Biochemist: The target is a bacterial DUF4258 domain-containing protein: MVELKLAAKKYYWTKHALEKIRYYNLPQSRVKRVFRHPQRVETGVAENTLAAMQAAGSRGHPYEIWIMYQIKKEVVKIISAWRYPGKTKPGDRVPVPDEILEELGIGSSNY

The starting binder is: QSEEERKIYKEAWKKFLEFLKKKGVSIKHPEIKQYFQEFLVDPKLSKEKRRKYIAAILKLLNQ

Computed backbone of the complex, before any changes:
Amino acid sequence: MVELKLAAKKYYWTKHALEKIRYYNLPQSRVKRVFRHPQRVETGVAENTLAAMQAAGSRGHPYEIWIMYQIKKEVVKIISAWRYPGKTKPGDRVPVPDEILEELGIGSSNY
Amino acid sequence: QSEEERKIYKEAWKKFLEFLKKKGVSIKHPEIKQYFQEFLVDPKLSKEKRRKYIAAILKLLNQ
């Protein structure tokens, strides 16, 4: 029997993340699912962050759900989340919308 | 595949398995990706090494 010691992870949602999940119509549960079962994990574009993704949509209308986050002392800090209208491959840059880069103060040279 | 890539692969797995042993967690744990994510945020890992460890390990965890 497997104990889910990490199943009770605490989530801290930044104001920015709350605004983005509303903008992109992403319930918190969907974001948590990307964190728990990512298809890809990359280094994030902000310092000391990770980014994770799940593919979504259909063959004719593919998209990806991305989150950017930090993990500290059993807390998952969700910094941002978005829908990317397309498909990326492993090794591609994390497709952070320009608006999010600006709002987080991240220059293009950071990735 | 180069000798440098194989060296990085071996290093990554050795360190990840040591991390799991310290936590008392099996490599077969159904939430293993959460532990891998915790392993990746070690403040002593450089951004370059973190990226290489992701490349070395995550594909196998997705199987």
């Amino acid at each position: 029997m497997v104990e889910l010691k990490l199943a009770a992870k605490k989530y801290y949602w930044t104001k920015h993340a709350l605004e983005k999940i509303r903008y992109y119509n992403l319930p918190q549960s969907r974001v948590k699912r990307v964190f728990r079962h990512p298809q890809r994990v990359e280094t994030g574009v902000a310092e000391n962050t990770l980014a994770a993704m799940q593919a979504a949509g259909s063959r004719g209308h593919p998209y990806e759900i991305w989150i950017m986050y930090q993990i500290k002392k059993e807390v998952v800090k969700i910094i941002s989340a978005w829908r990317y209208p397309g498909k990326t491959k492993p090794g591609d840059r994390v497709p952070v919308p320009d608006e999010i880069l600006e709002e987080l103060g991240i220059g293009s040279s950071n990735y | 595949q180069s000798e440098e890539e194989r060296k990085i692969y071996k290093e990554a797995w050795k360190k990840f398995l040591e991390f799991l042993k310290k936590k008392g967690v099996s490599i077969k744990h159904p939430e293993i990706k959460q532990y891998f994510q915790e392993f990746l945020v070690d403040p002593k890992l450089s951004k370059e090494k973190r990226r290489k460890y992701i490349a070395a390990i995550l594909k196998l965890l997705n199987q």

All structures and binding effects discussed here are computed predictions, not measurements.

What does E31S+N62L do in the first trial?

Structural biologist: It is expected to hurt. The binder's loop residue Glu31 forms a salt bridge with target Arg36, and its Asn62, in helix 3, hydrogen-bonds to the backbone of target Gln39. Serine lacks the charge and leucine the polar group, so either loss could matter, though the variant cannot be placed reliably. The starting design remains the incumbent.

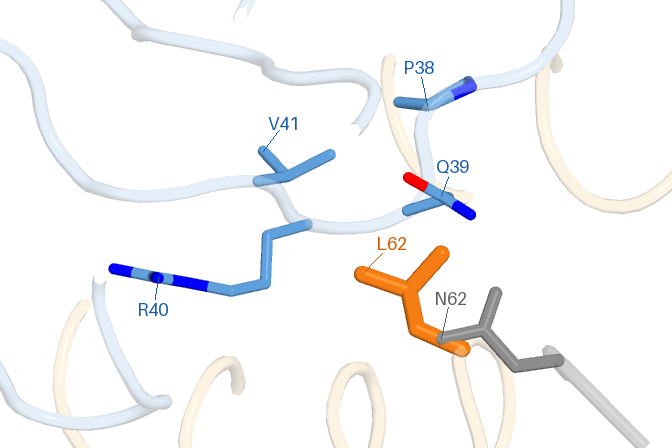
N62L, overlaid on the earlier pose, with the old side chain gray, the new one orange, and target Pro38, Gln39, Arg40 and Val41 blue. Here and below, any dashes link polar atoms that lie close in one sampled model; the text counts only contacts that most of the models share.

Biochemist: What about E38F, in helix 2?

Structural biologist: That is a large predicted gain. Binder Glu38 pairs with target Lys9 but sits near the like charge of target Glu74. Phenylalanine instead packs against target Ala7, Ala8, Phe35, Ile71 and Glu74, probably relieving repulsion while covering a mostly nonpolar patch. Binder Lys23 also gains a salt bridge to target Glu74, and binder Gln34 a hydrogen bond to the backbone of target Ala8. This becomes the incumbent.

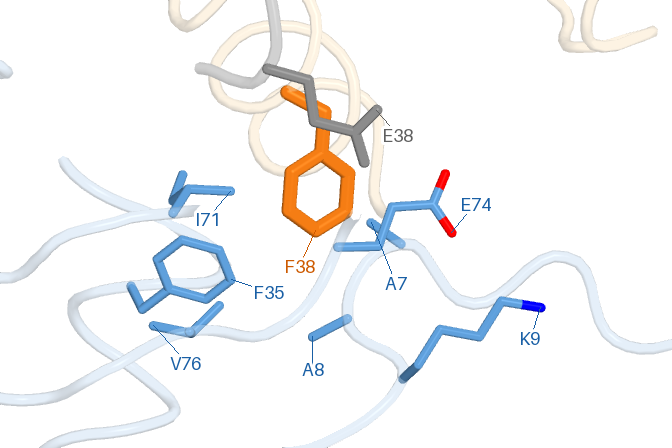
E38F among target Ala7, Ala8, Lys9, Phe35, Ile71 and Glu74.

Biochemist: How does F38Y+L40K fare?

Structural biologist: It is predicted to be very damaging, so we keep the incumbent. Tyrosine adds a hydroxyl where binder Phe38 meets that patch, and lysine puts a charge where binder Leu40 grazes target Val41. Burying either group could be costly, but there is no dependable model of the complex to show it.

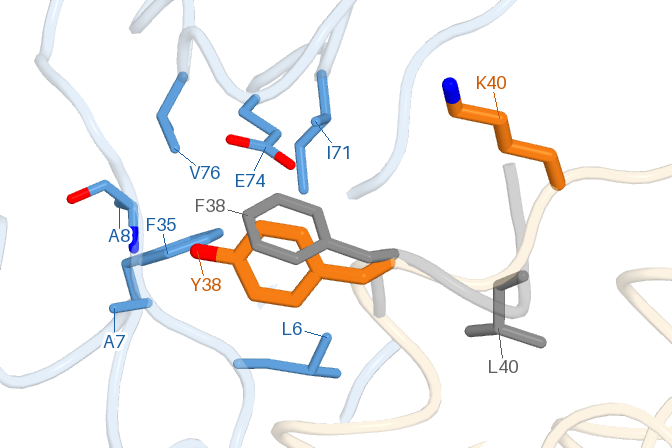
F38Y+L40K near target Ala7, Ala8, Phe35, Ile71 and Glu74.

Biochemist: And A55E, in helix 3?

Structural biologist: The predicted effect is neutral. Neither alanine nor glutamate keeps a contact with the target here, which may be why the added charge matters so little. The mutation is not carried forward.

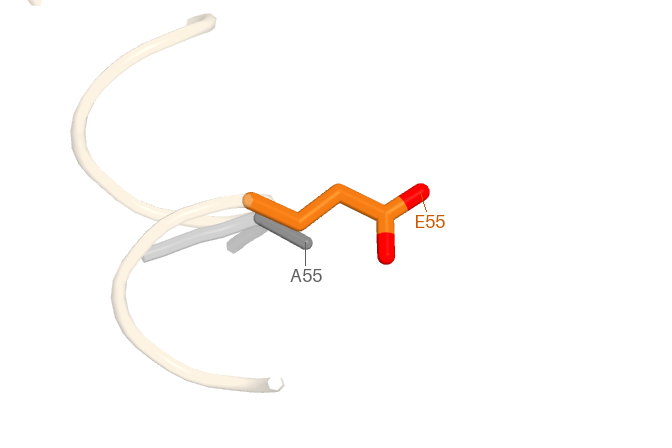
A55E, with no target residue near enough to draw.

Biochemist: What comes of R50V+L58F, in the same helix?

Structural biologist: The pair is predicted to stabilize the complex and becomes the incumbent. Binder Val50 rests against target Thr43, as the arginine does. Binder Leu58 covers target Arg40 and Val41, whereas the broader phenylalanine also reaches target Pro38 and Gln39. Elsewhere, binder Leu40 meets target Leu50, binder Arg51 meets target Thr43, and binder Lys47 hydrogen-bonds to the backbone of target Gly44. The ring's wider coverage is a plausible cause, but neither mutation is tested alone.

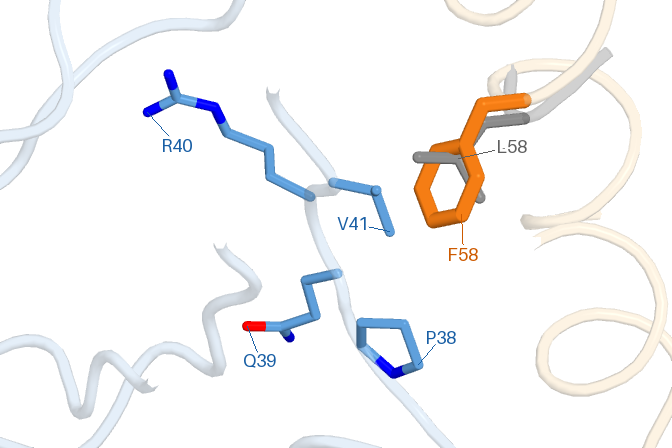
L58F beside target Pro38, Gln39, Arg40 and Val41.

Biochemist: What happens with Y35F+R51L?

Structural biologist: A large predicted loss, and the incumbent stays. In helix 2, binder Tyr35 lies against target Ala7, while phenylalanine contacts target Leu6 instead. Binder Leu51 still touches target Thr43 but cannot make arginine's hydrogen bond to it. Binder Gln34 also loses its bond to the backbone of target Ala8. Both mutations strip polar groups that may help align the helices, and their effects cannot be separated.

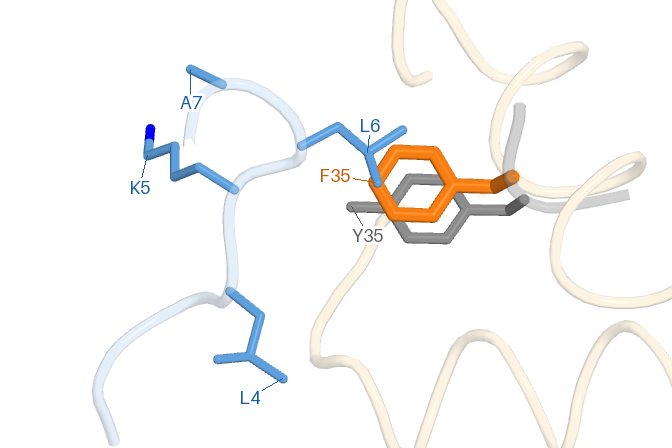
Y35F alongside target Leu4, Lys5, Leu6 and Ala7.

Biochemist: How about P30Y+F58D?

Structural biologist: The predicted effect is strongly negative, so neither is kept. In the binder's loop, Tyr30 packs against target His37, which proline only brushes. But binder Asp58 gives up the ring's contacts along target Pro38 through Val41. A short, charged side chain seems a poor substitute for that broad surface, even with target Arg40 nearby, though removing the loop's rigid proline could contribute too.

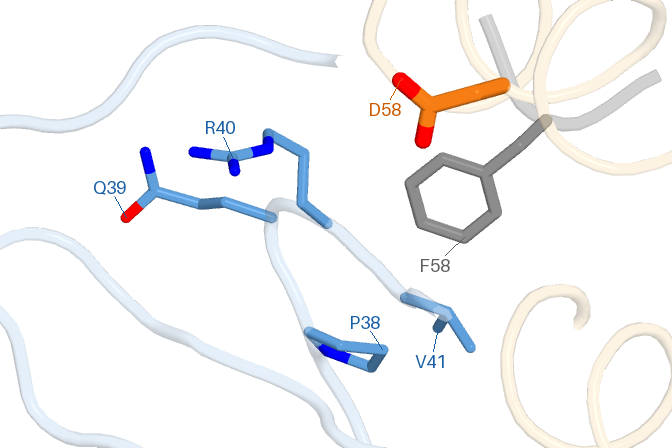
F58D with target Pro38, Gln39, Arg40 and Val41.

Biochemist: What does Y35I do on its own?

Structural biologist: It is expected to hurt badly and is dropped. Binder Tyr35 contacts target Ala7, and with isoleucine no trustworthy arrangement of the complex emerges. A shorter, branched side chain may be unable to reach that target loop. Since the variant with phenylalanine here also fares poorly, albeit with another mutation, the hydroxyl may count as well as the ring.

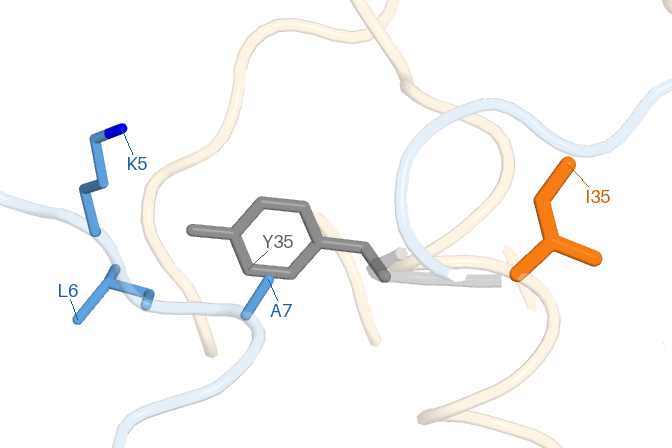
Y35I, superimposed on the earlier pose, by target Lys5, Leu6 and Ala7.

Biochemist: And R51K?

Structural biologist: That is predicted to be tolerated, with no real change, and the incumbent stands. Lysine keeps binder Arg51's packing against target Thr43 without its hydrogen bond. The bond therefore looks dispensable, and its loss alone is unlikely to explain the Y35F+R51L result.

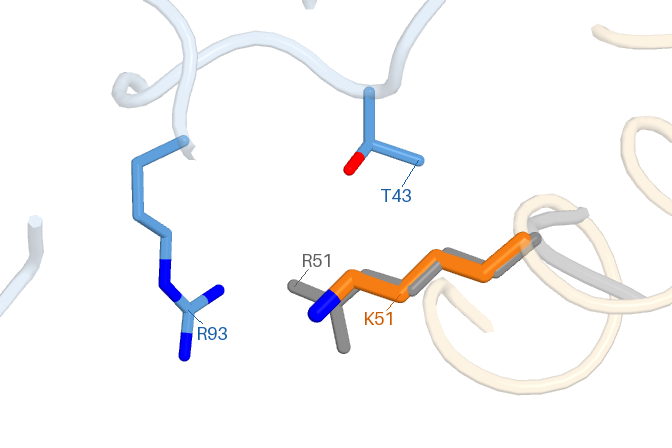
R51K near target Thr43 and Arg93.

Biochemist: What is the outcome of K33R+Q37N, both in helix 2?

Structural biologist: It is predicted to destabilize the complex greatly and is set aside. Binder Arg33 preserves lysine's hydrogen bond to the backbone of target Pro38 but loses contact with target His37. Binder Gln37 hydrogen-bonds to both target Tyr69 and the backbone of target Phe35; asparagine, one carbon shorter, keeps only the bond to Tyr69. The bond from binder Gln34 to target Ala8 disappears too. Glutamine's reach may matter, although either mutation could be responsible.

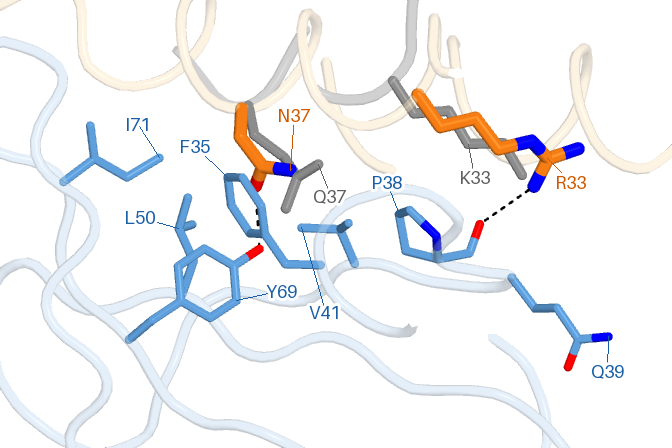
K33R+Q37N amid target Phe35, Pro38, Val41, Tyr69 and Ile71.

Biochemist: Where does K33M+F38N lead?

Structural biologist: To a large predicted loss, leaving the incumbent in place. Binder Asn38 has none of phenylalanine's lasting contacts. The binder also sits differently, with its Met33 against target Leu4 and Ile71, whereas lysine contacts target His37 and Pro38. Removing both an aromatic anchor and a hydrogen bond probably leaves too little to hold the original orientation.

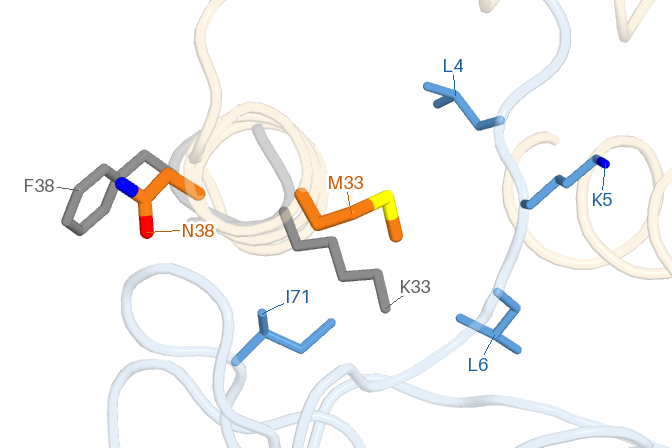
K33M+F38N, with the old binder overlaid on the new pose, near target Leu4, Lys5, Leu6 and Ile71.

Biochemist: What about D42I+N62S?

Structural biologist: That pair is predicted to be severely damaging and is not retained. Binder Asp42, in helix 2, has no persistent target contact, so the contacts say little about it. Serine may be too short to replace binder Asn62's hydrogen bond to the backbone of target Gln39. That remains a guess, because the variant's position on the target is uncertain.

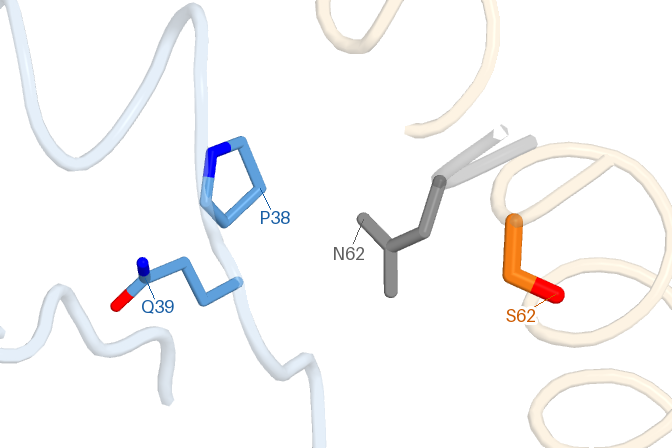
N62S, overlaid on the earlier pose, beside target Pro38 and Gln39.

Biochemist: How does A55E do on the present incumbent?

Structural biologist: Again the predicted effect is essentially nil. Binder position 55 stays out of regular contact with the target with either side chain, and alanine remains.

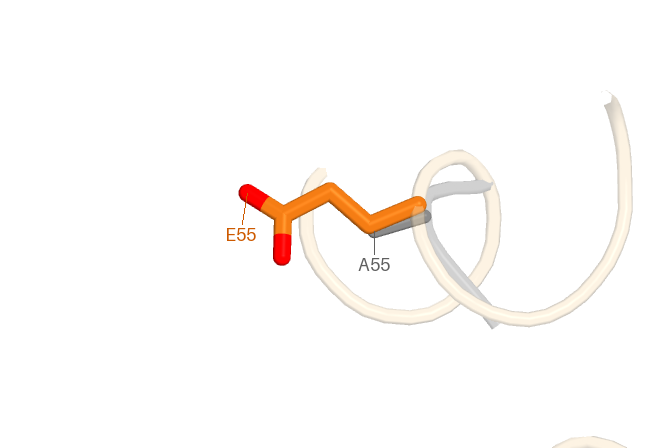
A55E, without any target residue in drawing range.

Biochemist: And the trial of Q37E+F38I?

Structural biologist: It is expected to hurt a great deal, so the incumbent holds. Glutamate cannot donate the hydrogen bond that binder Gln37 offers the backbone of target Phe35, and isoleucine lacks the flat ring that binder Phe38 lays against target Phe35 and Ile71. Either could explain it, but the variant yields no credible binding geometry to inspect.

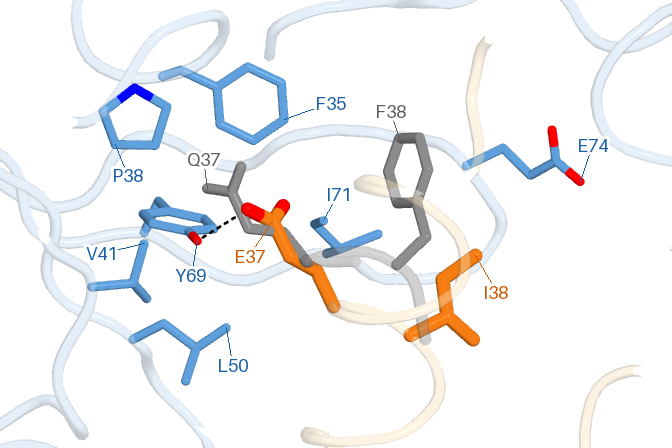
Q37E+F38I with target Phe35, Val41, Tyr69, Ile71 and Glu74.

Biochemist: What does Q34E+P43V do?

Structural biologist: It is predicted to be advantageous and becomes the incumbent. Binder Gln34 packs against target Ala7, Phe35 and Arg36 and hydrogen-bonds to the backbone of target Ala8. Glutamate keeps all that, adding contact with target Leu6 and a bond to the backbone of target Ala7, plausibly because a carboxylate suits neighboring backbone NH groups. Binder Glu31 gains a hydrogen bond to target His37 and binder Phe38 reaches target Val76, though binder Lys23 loses its salt bridge. Neither residue at binder position 43 engages the target, but replacing proline could alter helix 2, so the credit belongs to the pair.

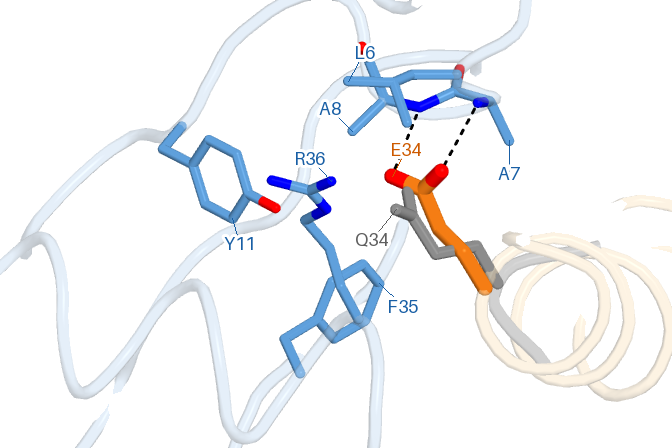
Q34E among target Leu6, Ala7, Ala8, Phe35 and Arg36.

Biochemist: How does V41L+F58L turn out?

Structural biologist: The predicted effect is sharply negative, and both are discarded. In helix 2, binder Val41 touches target Ile71, and leucine adds target Leu50 and Gln70. Binder Leu58, however, loses the ring's contacts with target Pro38 and Gln39, and binder Glu31 loses its bond to target His37. The larger residue at binder position 41 may crowd the interface while the smaller one at 58 covers less of it.

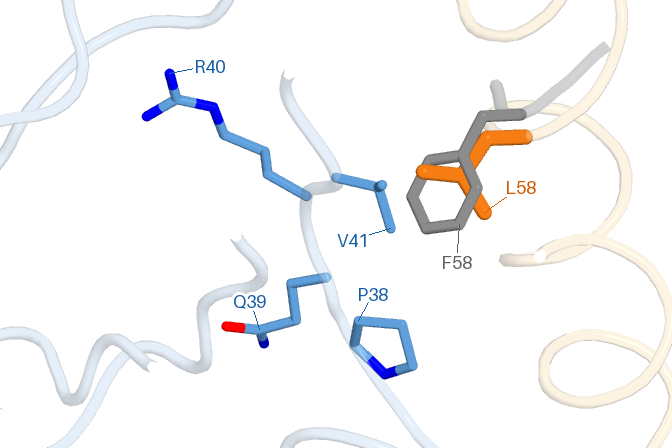
F58L next to target Pro38, Gln39, Arg40 and Val41.

Biochemist: And F38E?

Structural biologist: A predicted loss, so phenylalanine stays. Binder Glu38 recovers the salt bridge to target Lys9, and binder Glu34 gains one to target Arg36. But the ring's packing is gone, as are hydrogen bonds from binder His29 and Glu31 to target Lys5 and His37, respectively. Covering the nonpolar patch appears to be worth more than those charge pairs.

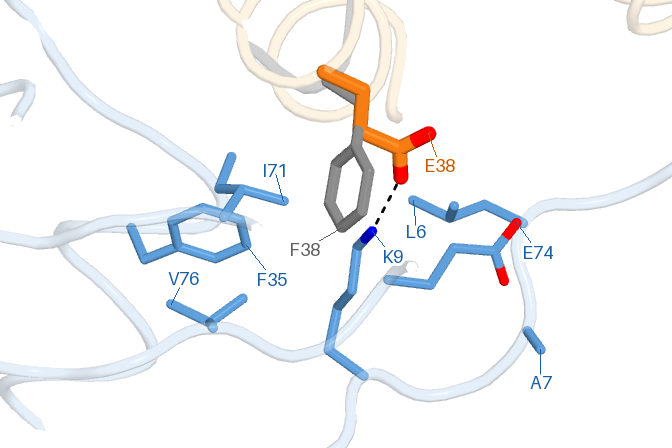
F38E near target Ala7, Lys9, Phe35, Ile71, Glu74 and Val76.

Biochemist: Which design is best overall?

Structural biologist: The one carrying Q34E+E38F+P43V+R50V+L58F, a large predicted gain over the start, with a confidently modelled interface: QSEEERKIYKEAWKKFLEFLKKKGVSIKHPEIKEYFQFFLVDVKLSKEKVRKYIAAIFKLLNQ

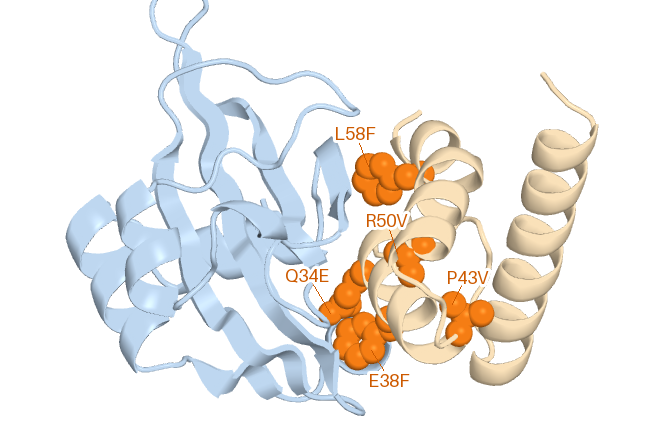
The whole final complex, with the target pale blue, the binder pale orange, and side chains that differ from the start as orange spheres.

Biochemist: What does this target want from a binder?

Structural biologist: The predictions most clearly favor phenylalanine at binder position 38, against the patch around target Phe35 and Ile71, and tyrosine at binder position 35, along target Lys5 through Ala7. Single mutations support both. Paired mutations suggest another phenylalanine at binder position 58, across target Pro38 through Val41, and compact valines at binder positions 41 and 50.

They also favor polar side chains that reach the target's backbone: binder Lys33, Glu34, Gln37 and Asn62, with binder Glu31 pairing with target Arg36. That evidence comes from pairs as well. Binder position 51 tolerates lysine, and 55 tolerates glutamate.

The predictions argue against Glu38 or Ile35 in the binder and, less directly, against its other tested replacements at 38, smaller residues at 58, and shorter side chains at 37 or 62.